The target is biogenesis of lysosome-related organelles complex 1 subunit 7, from Cimicomorpha, possibly just one domain of it: MDPETGSTNTSLEDKTDDFCENPTRDSLAEGLMSVLKPTIDQLDERVRTTRVSQLELKQQLESLSEDLKNITYEQNSPLDLEVYSQKLLNSRHKITVVSNILQAAQGID

The starting design is a 94-residue minibinder: MSDSSSSSDSGRSFVEIAEALERRGDGGDPPTLIVAYSLAIIETDRDRREVLRLLRRSGGRSADVLRRLLAVLRMIRENLVLLRDIAVIVERLA

Here is the predicted structure of the unmutated complex.
């Protein structure tokens, strides 16, 4: 008994209002935005945090690249420095690709 | 260059997927990005294990540089997780 009473009135107004600008649609849009806003705010915070972290990462990579270069220059290390060089080059490539994908996903390019 | 001995045979590595997305210019859809970032995390964890192995055989300045490399790999992993979180949120909004 109770489920039928409320649905008939609401359904009719939703279907007839394409031409008449129903206030019920405006309330529905406001309700949808209030549900979406926390998720949009979470997204904005994650993007901001990621940008700060990427700047820090770029600085650390530049410092590390210089350290590895200096070790290679200064001495004939008993370690296989070619393995280190390949690991560093792969890491720098991953950072470059991650930065490019992040910018494309954000639409900032 | 071929990599016939790795599990990447059944799929492409993160770098290959990312370079293909850059060539296409369409930015990639969220499900594809989630897979790519997950693969990159796995590859980063493998790289971290290899660097730890090298660190056990190292001393002095070489060990210091390897510890710095481990810190950078941790930061790369954190960035990949953040990017994957972003892609998940974007997919939920779509």
């Amino acid at each position: 008994m109770d489920p039928e009473t409320g649905s008939t009135n609401t359904s009719l107004e939703d279907k007839t209002d394409d031409f008449c600008e129903n206030p019920t649609r405006d309330s529905l849009a406001e309700g949808l935005m209030s549900v979406l806003k926390p998720t949009i705010d979470q997204l904005d915070e994650r993007v901001r945090t990621t940008r700060v972290s990427q700047l820090e990462l770029k600085q650390q990579l530049e410092s590390l690249s210089e350290d590895l270069k200096n070790i290679t220059y200064e001495q004939n290390s008993p370690l296989d420095l070619e393995v280190y060089s390949q690991k560093l080059l792969n890491s720098r490539h991953k950072i470059t690709v991650v930065s490019n994908i992040l910018q494309a996903a954000q639409g900032i390019d | 260059m071929s990599d016939s001995s790795s599990s990447s045979d059944s799929g492409r590595s993160f770098v290959e997927i990312a370079e293909a997305l850059e060539r296409r210019g369409d930015g990639g859809d969220p499900p594809t990005l989630i897979v790519a970032y997950s693969l990159a995390i796995i590859e980063t964890d493998r790289d971290r294990r290899e660097v730890l192995r090298l660190l056990r055989r190292s001393g002095g300045r070489s060990a210091d540089v390897l510890r710095r490399l481990l810190a950078v790999l941790r930061m790369i992993r954190e960035n990949l997780v953040l990017l994957r979180d972003i892609a998940v949120i974007v997919e939920r909004l779509a």

The site is helical. Binder helix 4 runs along the target from T39 to E74, covering L43, L57 and L64, while helices 2 and 3 meet target K87, H93, K94, V97 and I101. Every structure and outcome here reflects a computed view of the interface, not a laboratory measurement.

Each mutant is built on the baseline, the best design so far, and compared with it. Swapped residues always belong to the binder, and their contact partners to the target.

## Mutant 1

Q: D47 forms salt bridges with target K87 and K94, R57 has no steady partner, V72 meets Q60, L61 and L64, and N79 hydrogen-bonds to S53. What does D47H+R57E+V72I+N79Q do?

A: Predicted binding is weaker, and the baseline stays. No reliable pose emerges, though losing the salt bridges may contribute.

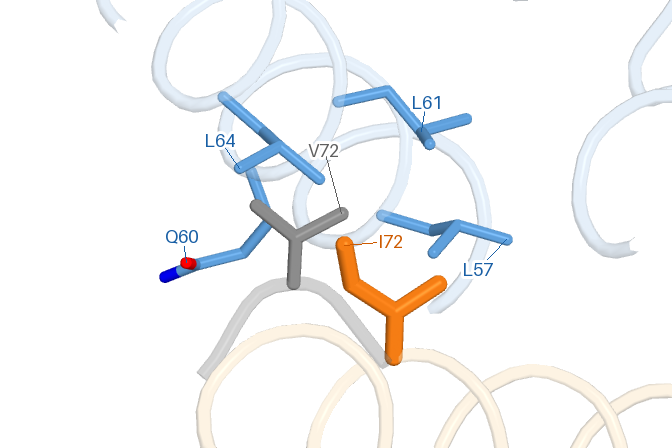
V72I near target L57, Q60, L61 and L64, with the old side chain gray, the new one orange and target residues blue. Dashes in these pictures mark polar contacts in a single prediction; the text follows the consensus of the predictions, so the two can differ.

## Mutant 2

Q: V15 rests on target H93, and L54 grazes V83. How does V15D+L54R fare?

A: Predicted affinity rises, making this the baseline. D15 and R54 only brush H93 and P78, respectively, while binder V90 gains target I101. Polar side chains may suit these peripheral positions.

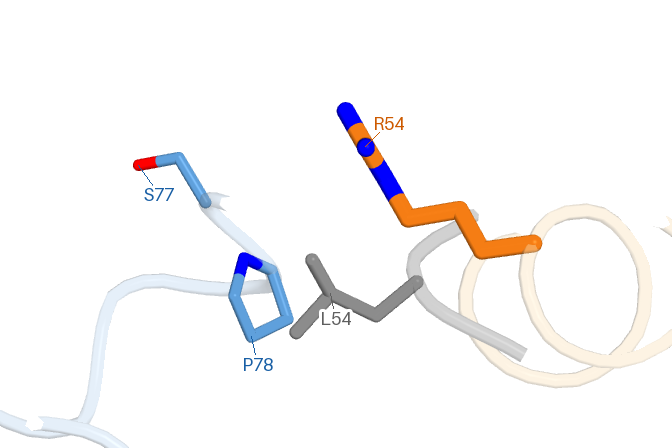
L54R near target S77 and P78.

## Mutant 3

Q: I17 has no steady partner, and E22 skims target V97. What follows from I17K+E22I?

A: The pair is expected to reduce affinity and is dropped. Neither new residue holds a contact, the binder shifts, and its V90 leaves target I101, possibly explaining the loss.

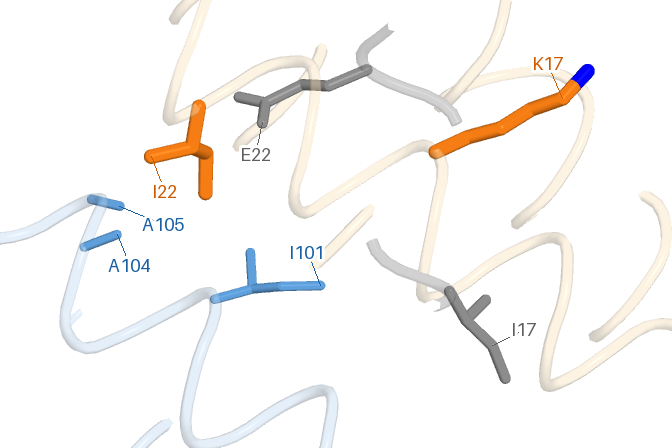
E22I and I17K with target I101, A104 and A105.

## Mutant 4

Q: N79 hydrogen-bonds to target S53 and touches Q54, while L93 covers T39 and I40. What about N79Q+L93A?

A: Predicted affinity falls sharply, so the baseline stands. The pose is uncertain, but a longer amide may misplace the hydrogen bond, and alanine offers less nonpolar surface.

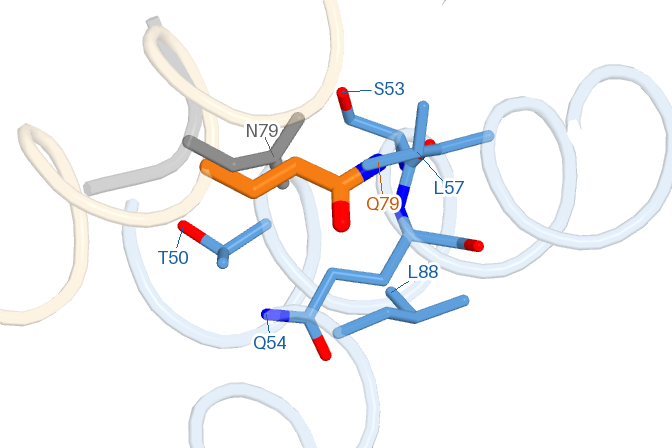
N79Q near target T50, S53 and Q54.

## Mutant 5

Q: E22 lightly touches target V97, and L82 sits against T50. Does E22I+L82S matter?

A: Predicted binding is essentially unchanged, and neither swap is kept. I22 settles on V97 and S82 hydrogen-bonds to T50. Binder D85 gains target R46 while binder I89 loses Q42, so the changes may cancel.

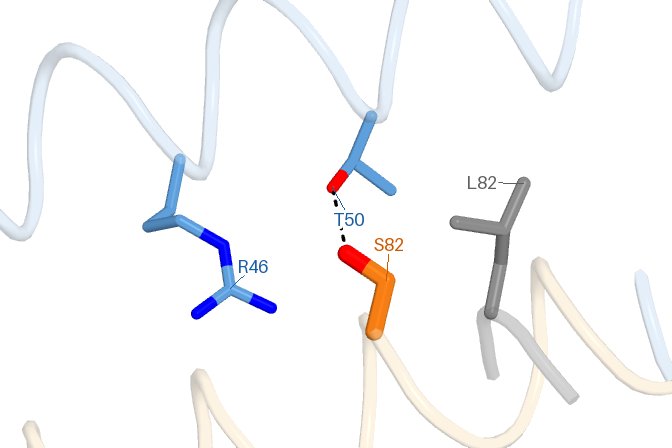
L82S near target R46 and T50.

## Mutant 6

Q: L33 lacks a steady partner, L83 touches target T50, I86 nestles among L43, R46, V47 and T50, and L93 covers T39 and I40. What does L33M+L83Q+I86Q+L93A do?

A: Predicted binding is much weaker, and the set is discarded. No dependable pose remains, plausibly because helix 4 loses much of its hydrophobic face.

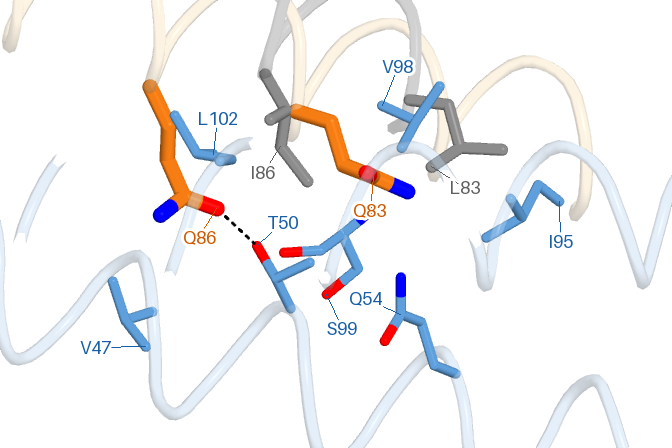
I86Q and L83Q near target V47, T50, V98 and L102.

## Mutant 7

Q: F14 grazes target H93, and binder L93 lies on T39 and I40. How does F14H+L93S fare?

A: It is predicted to diminish binding greatly and is rejected. The binder cannot be placed reliably. Both swaps make a nonpolar side chain polar, and either could be responsible.

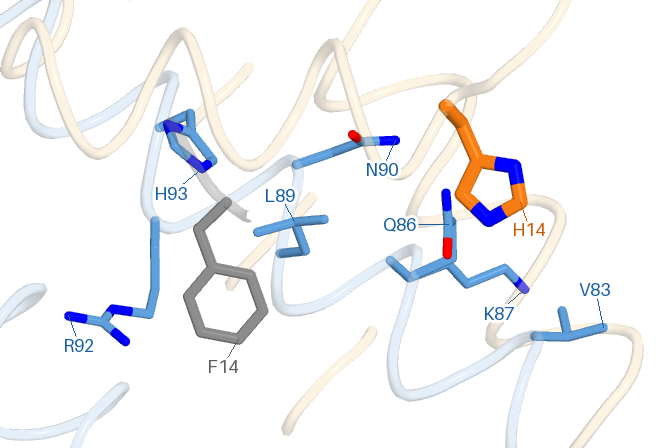
F14H near target K87, N90 and H93.

## Mutant 8

Q: I89 contacts target Q42 and L43, and V90 contacts L43 and I101. What happens with I89E+V90Y?

A: Predicted affinity falls steeply, and the baseline holds. E89 forms a salt bridge with R46, Y90 keeps only L43, and binder L83 gains target V98. The charge pair apparently cannot make up for disturbed packing around L43.

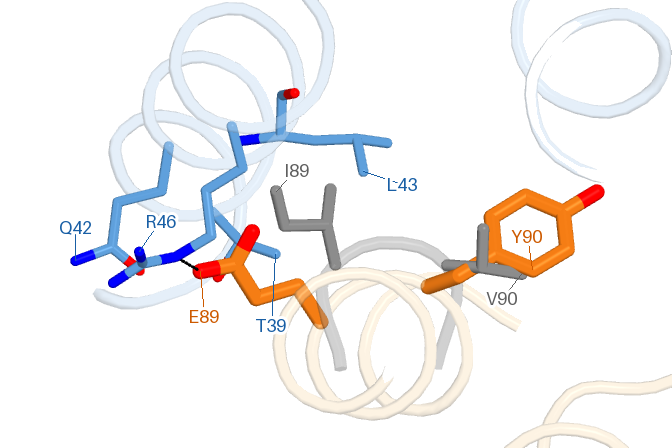
V90Y and I89E near target T39, Q42, L43 and R46.

## Mutant 9

Q: L66 has no steady contact in this baseline, and I76 leans on target L57. What comes of L66A+I76Q?

A: Predicted binding is improved, and both swaps carry forward. A66 meets Y84, while Q76 keeps L57 and hydrogen-bonds to S91. Binder E50 and V51 gain packing against target K87, and binder R54 against V83, though binder V72 loses L64. Alanine may allow a closer approach while glutamine satisfies a polar partner.

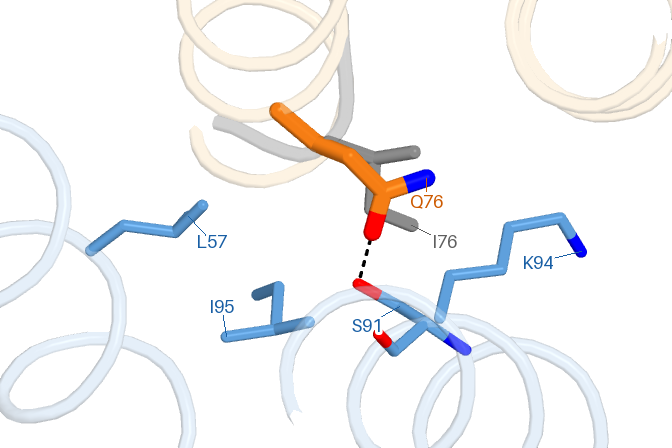
I76Q near target L57, S91, K94 and I95.

## Mutant 10

Q: L55 brushes target Y84, and D85 forms a salt bridge with R46. What does L55I+D85S change?

A: Predicted affinity stays about level, so the baseline remains. I55 has no lasting contact, and S85 hydrogen-bonds to R46, perhaps standing in for the salt bridge.

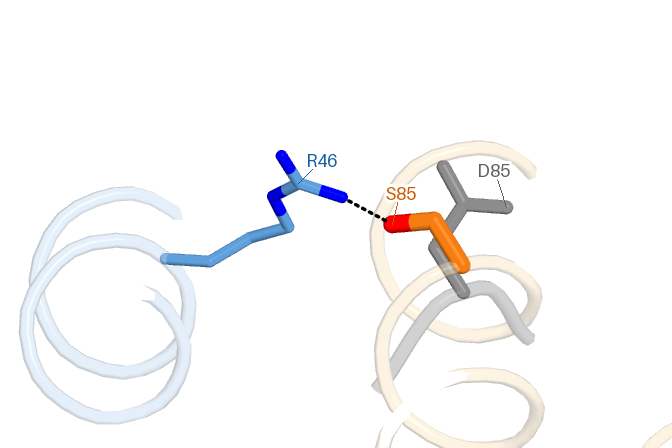
D85S beside target R46.

## Mutant 11

Q: D15 skims target H93, and R61 skims Q75. L69 contacts L64, Y84 and L88, and L93 covers T39 and I40. What about D15N+R61Y+L69F+L93F?

A: Predicted binding is reduced, and nothing is kept. N15 hydrogen-bonds to H93, Y61 meets I71, F69 adds K87, and F93 touches L36, I40 and I108. Binder A66 loses target Y84, so the rings may crowd the fit despite their new contacts.

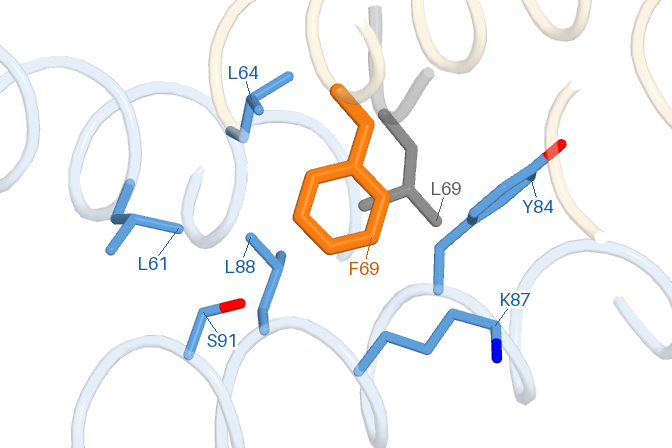
L69F among target L64, Y84, K87 and L88.

## Mutant 12

Q: S62 grazes target D80, L81 and Y84, while V65 contacts L68, I71, L81 and Y84. M75 lies along E56, L57 and Q60, and E78 has no steady partner. How does S62E+V65I+M75L+E78R fare?

A: Predicted binding is much stronger, giving a new baseline. E62 lies against Y84 and hydrogen-bonds to it, I65 keeps L68, I71 and Y84, L75 keeps E56 and L57, and R78 brushes T49 and S53. Binder E22 also engages target V97 and N100. A better grip on Y84 is a plausible cause, though no swap is isolated.

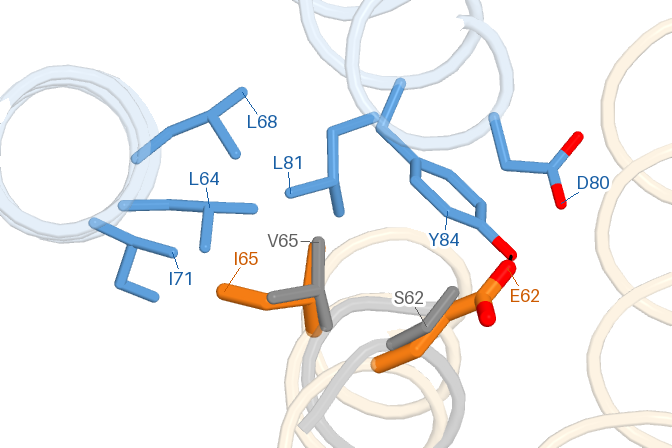
V65I and S62E near target L68, I71, L81 and Y84.

## Mutant 13

Q: E22 touches target V97 and hydrogen-bonds to N100, while loop residue D26 skims A104, A105 and I108. What does E22Q+D26P do?

A: Predicted affinity hardly moves, and the pair is set aside. Q22 keeps only glancing contacts and P26 rests on A104, suggesting that the N100 bond is dispensable or compensated.

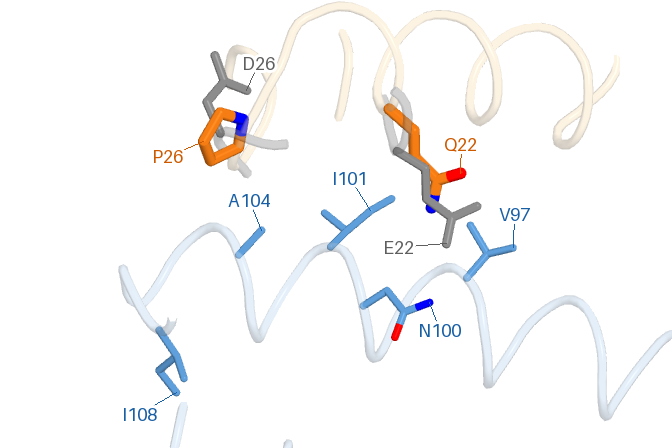
E22Q and D26P near target V97, N100 and A104.

## Mutant 14

Q: R54 lies across target V83 and Y84, and E62 hydrogen-bonds to Y84. What follows from R54A+E62N?

A: The pair is expected to reduce affinity substantially and is dropped. A54 keeps Y84 but loses V83, and N62 merely grazes its neighbors. The shorter side chains probably lack the reach to hold this patch.

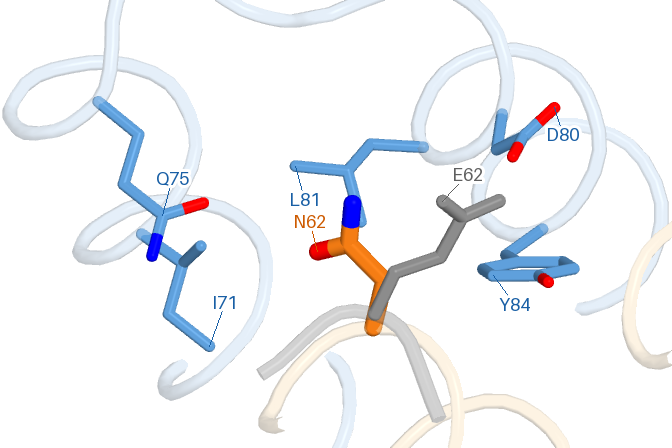
E62N near target I71, Q75, L81 and Y84.

## Mutant 15

Q: E50 forms a salt bridge with target K87, and A66 sits against Y84. What about E50L+A66K?

A: Predicted binding is far weaker, so the baseline stays. The pose shifts, L50 meets Y84, K66 finds no steady partner, and binder F14 loses target V97 and V98. Removing an acid beside K87 and putting a long cation in alanine's place could both contribute.

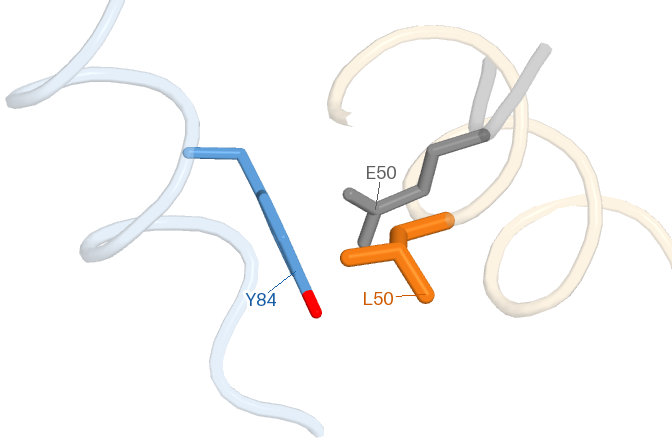
E50L beside target Y84.

## Mutant 16

Q: A66 touches target Y84, while R68 hydrogen-bonds to S63, rests on L64 and pairs with the charge of D67. How does A66I+R68H fare?

A: Predicted affinity falls, and neither swap is kept. I66 retains Y84, and H68 hydrogen-bonds to Q60 and D67 without a salt bridge. The lost charge or the added bulk at position 66 may be the cost.

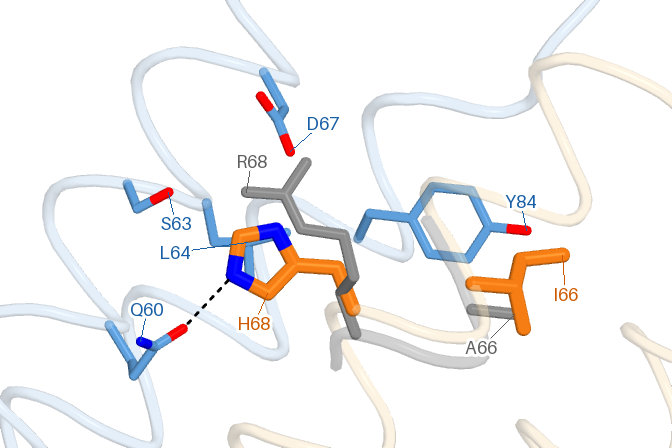
R68H and A66I near target Q60, S63, D67 and Y84.

## Mutant 17

Q: V72 fits against target Q60 and L61, and L80 just reaches V98. What does V72R+L80V do?

A: It is predicted to diminish binding severely and is discarded. R72 hydrogen-bonds to Q60 and touches L64 and L88, while V80 holds no contact. The binder shifts and loses hydrogen bonds to target H93 and N100, suggesting that arginine is too large here.

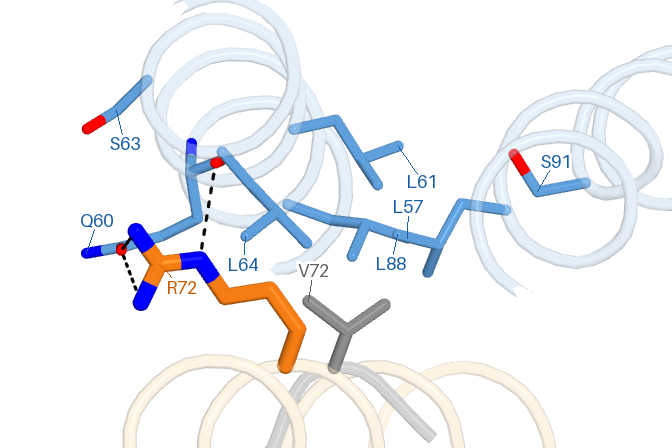
V72R among target Q60, L61, L64 and L88.

## The resulting design

The best design overall is mutant 12: MSDSSSSSDSGRSFDEIAEALERRGDGGDPPTLIVAYSLAIIETDRDRREVLRRLRRSGGREADIARRLLAVLRLQRRNLVLLRDIAVIVERLA

It carries V15D+L54R+S62E+V65I+L66A+M75L+I76Q+E78R. Its interface is modelled with confidence, and its predicted binding is far stronger than the starting design's.

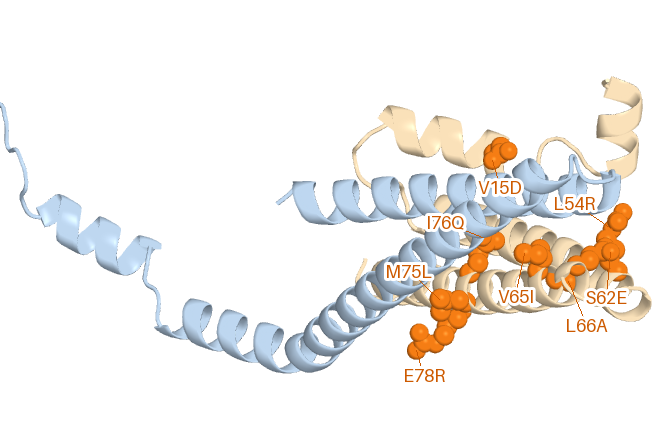
The final complex, with the target pale blue, the binder pale orange and side chains that differ from the start as orange spheres.

The predictions favor an aliphatic stripe on binder helix 4. I65, L69, V72 and L75 follow the target from I71 back to L57, and L83, I86, I89, V90 and L93 continue from T50 to T39. Polar residues fit where they find partners, as binder Q76 does with target S91, and binder N79 with the T50 backbone. On helix 2, F14 covers target V97 and V98.

Around target Y84, the favored arrangement is a small A66, a long R54 and a hydrogen-bonding E62. Complementary charges lie nearby: binder D47 and E50 face target K87, and binder R61 and R68 face target E74 and D67. Binder positions 82 and 85 appear to tolerate serine.

Because the swaps come in groups, lessons about single positions remain inferences. The predictions argue against stripping hydrophobic side chains from the end of helix 4, adding bulk at binder positions 66 or 72, shortening 54 and 62 together, and giving up the salt bridges to target K87 or D67.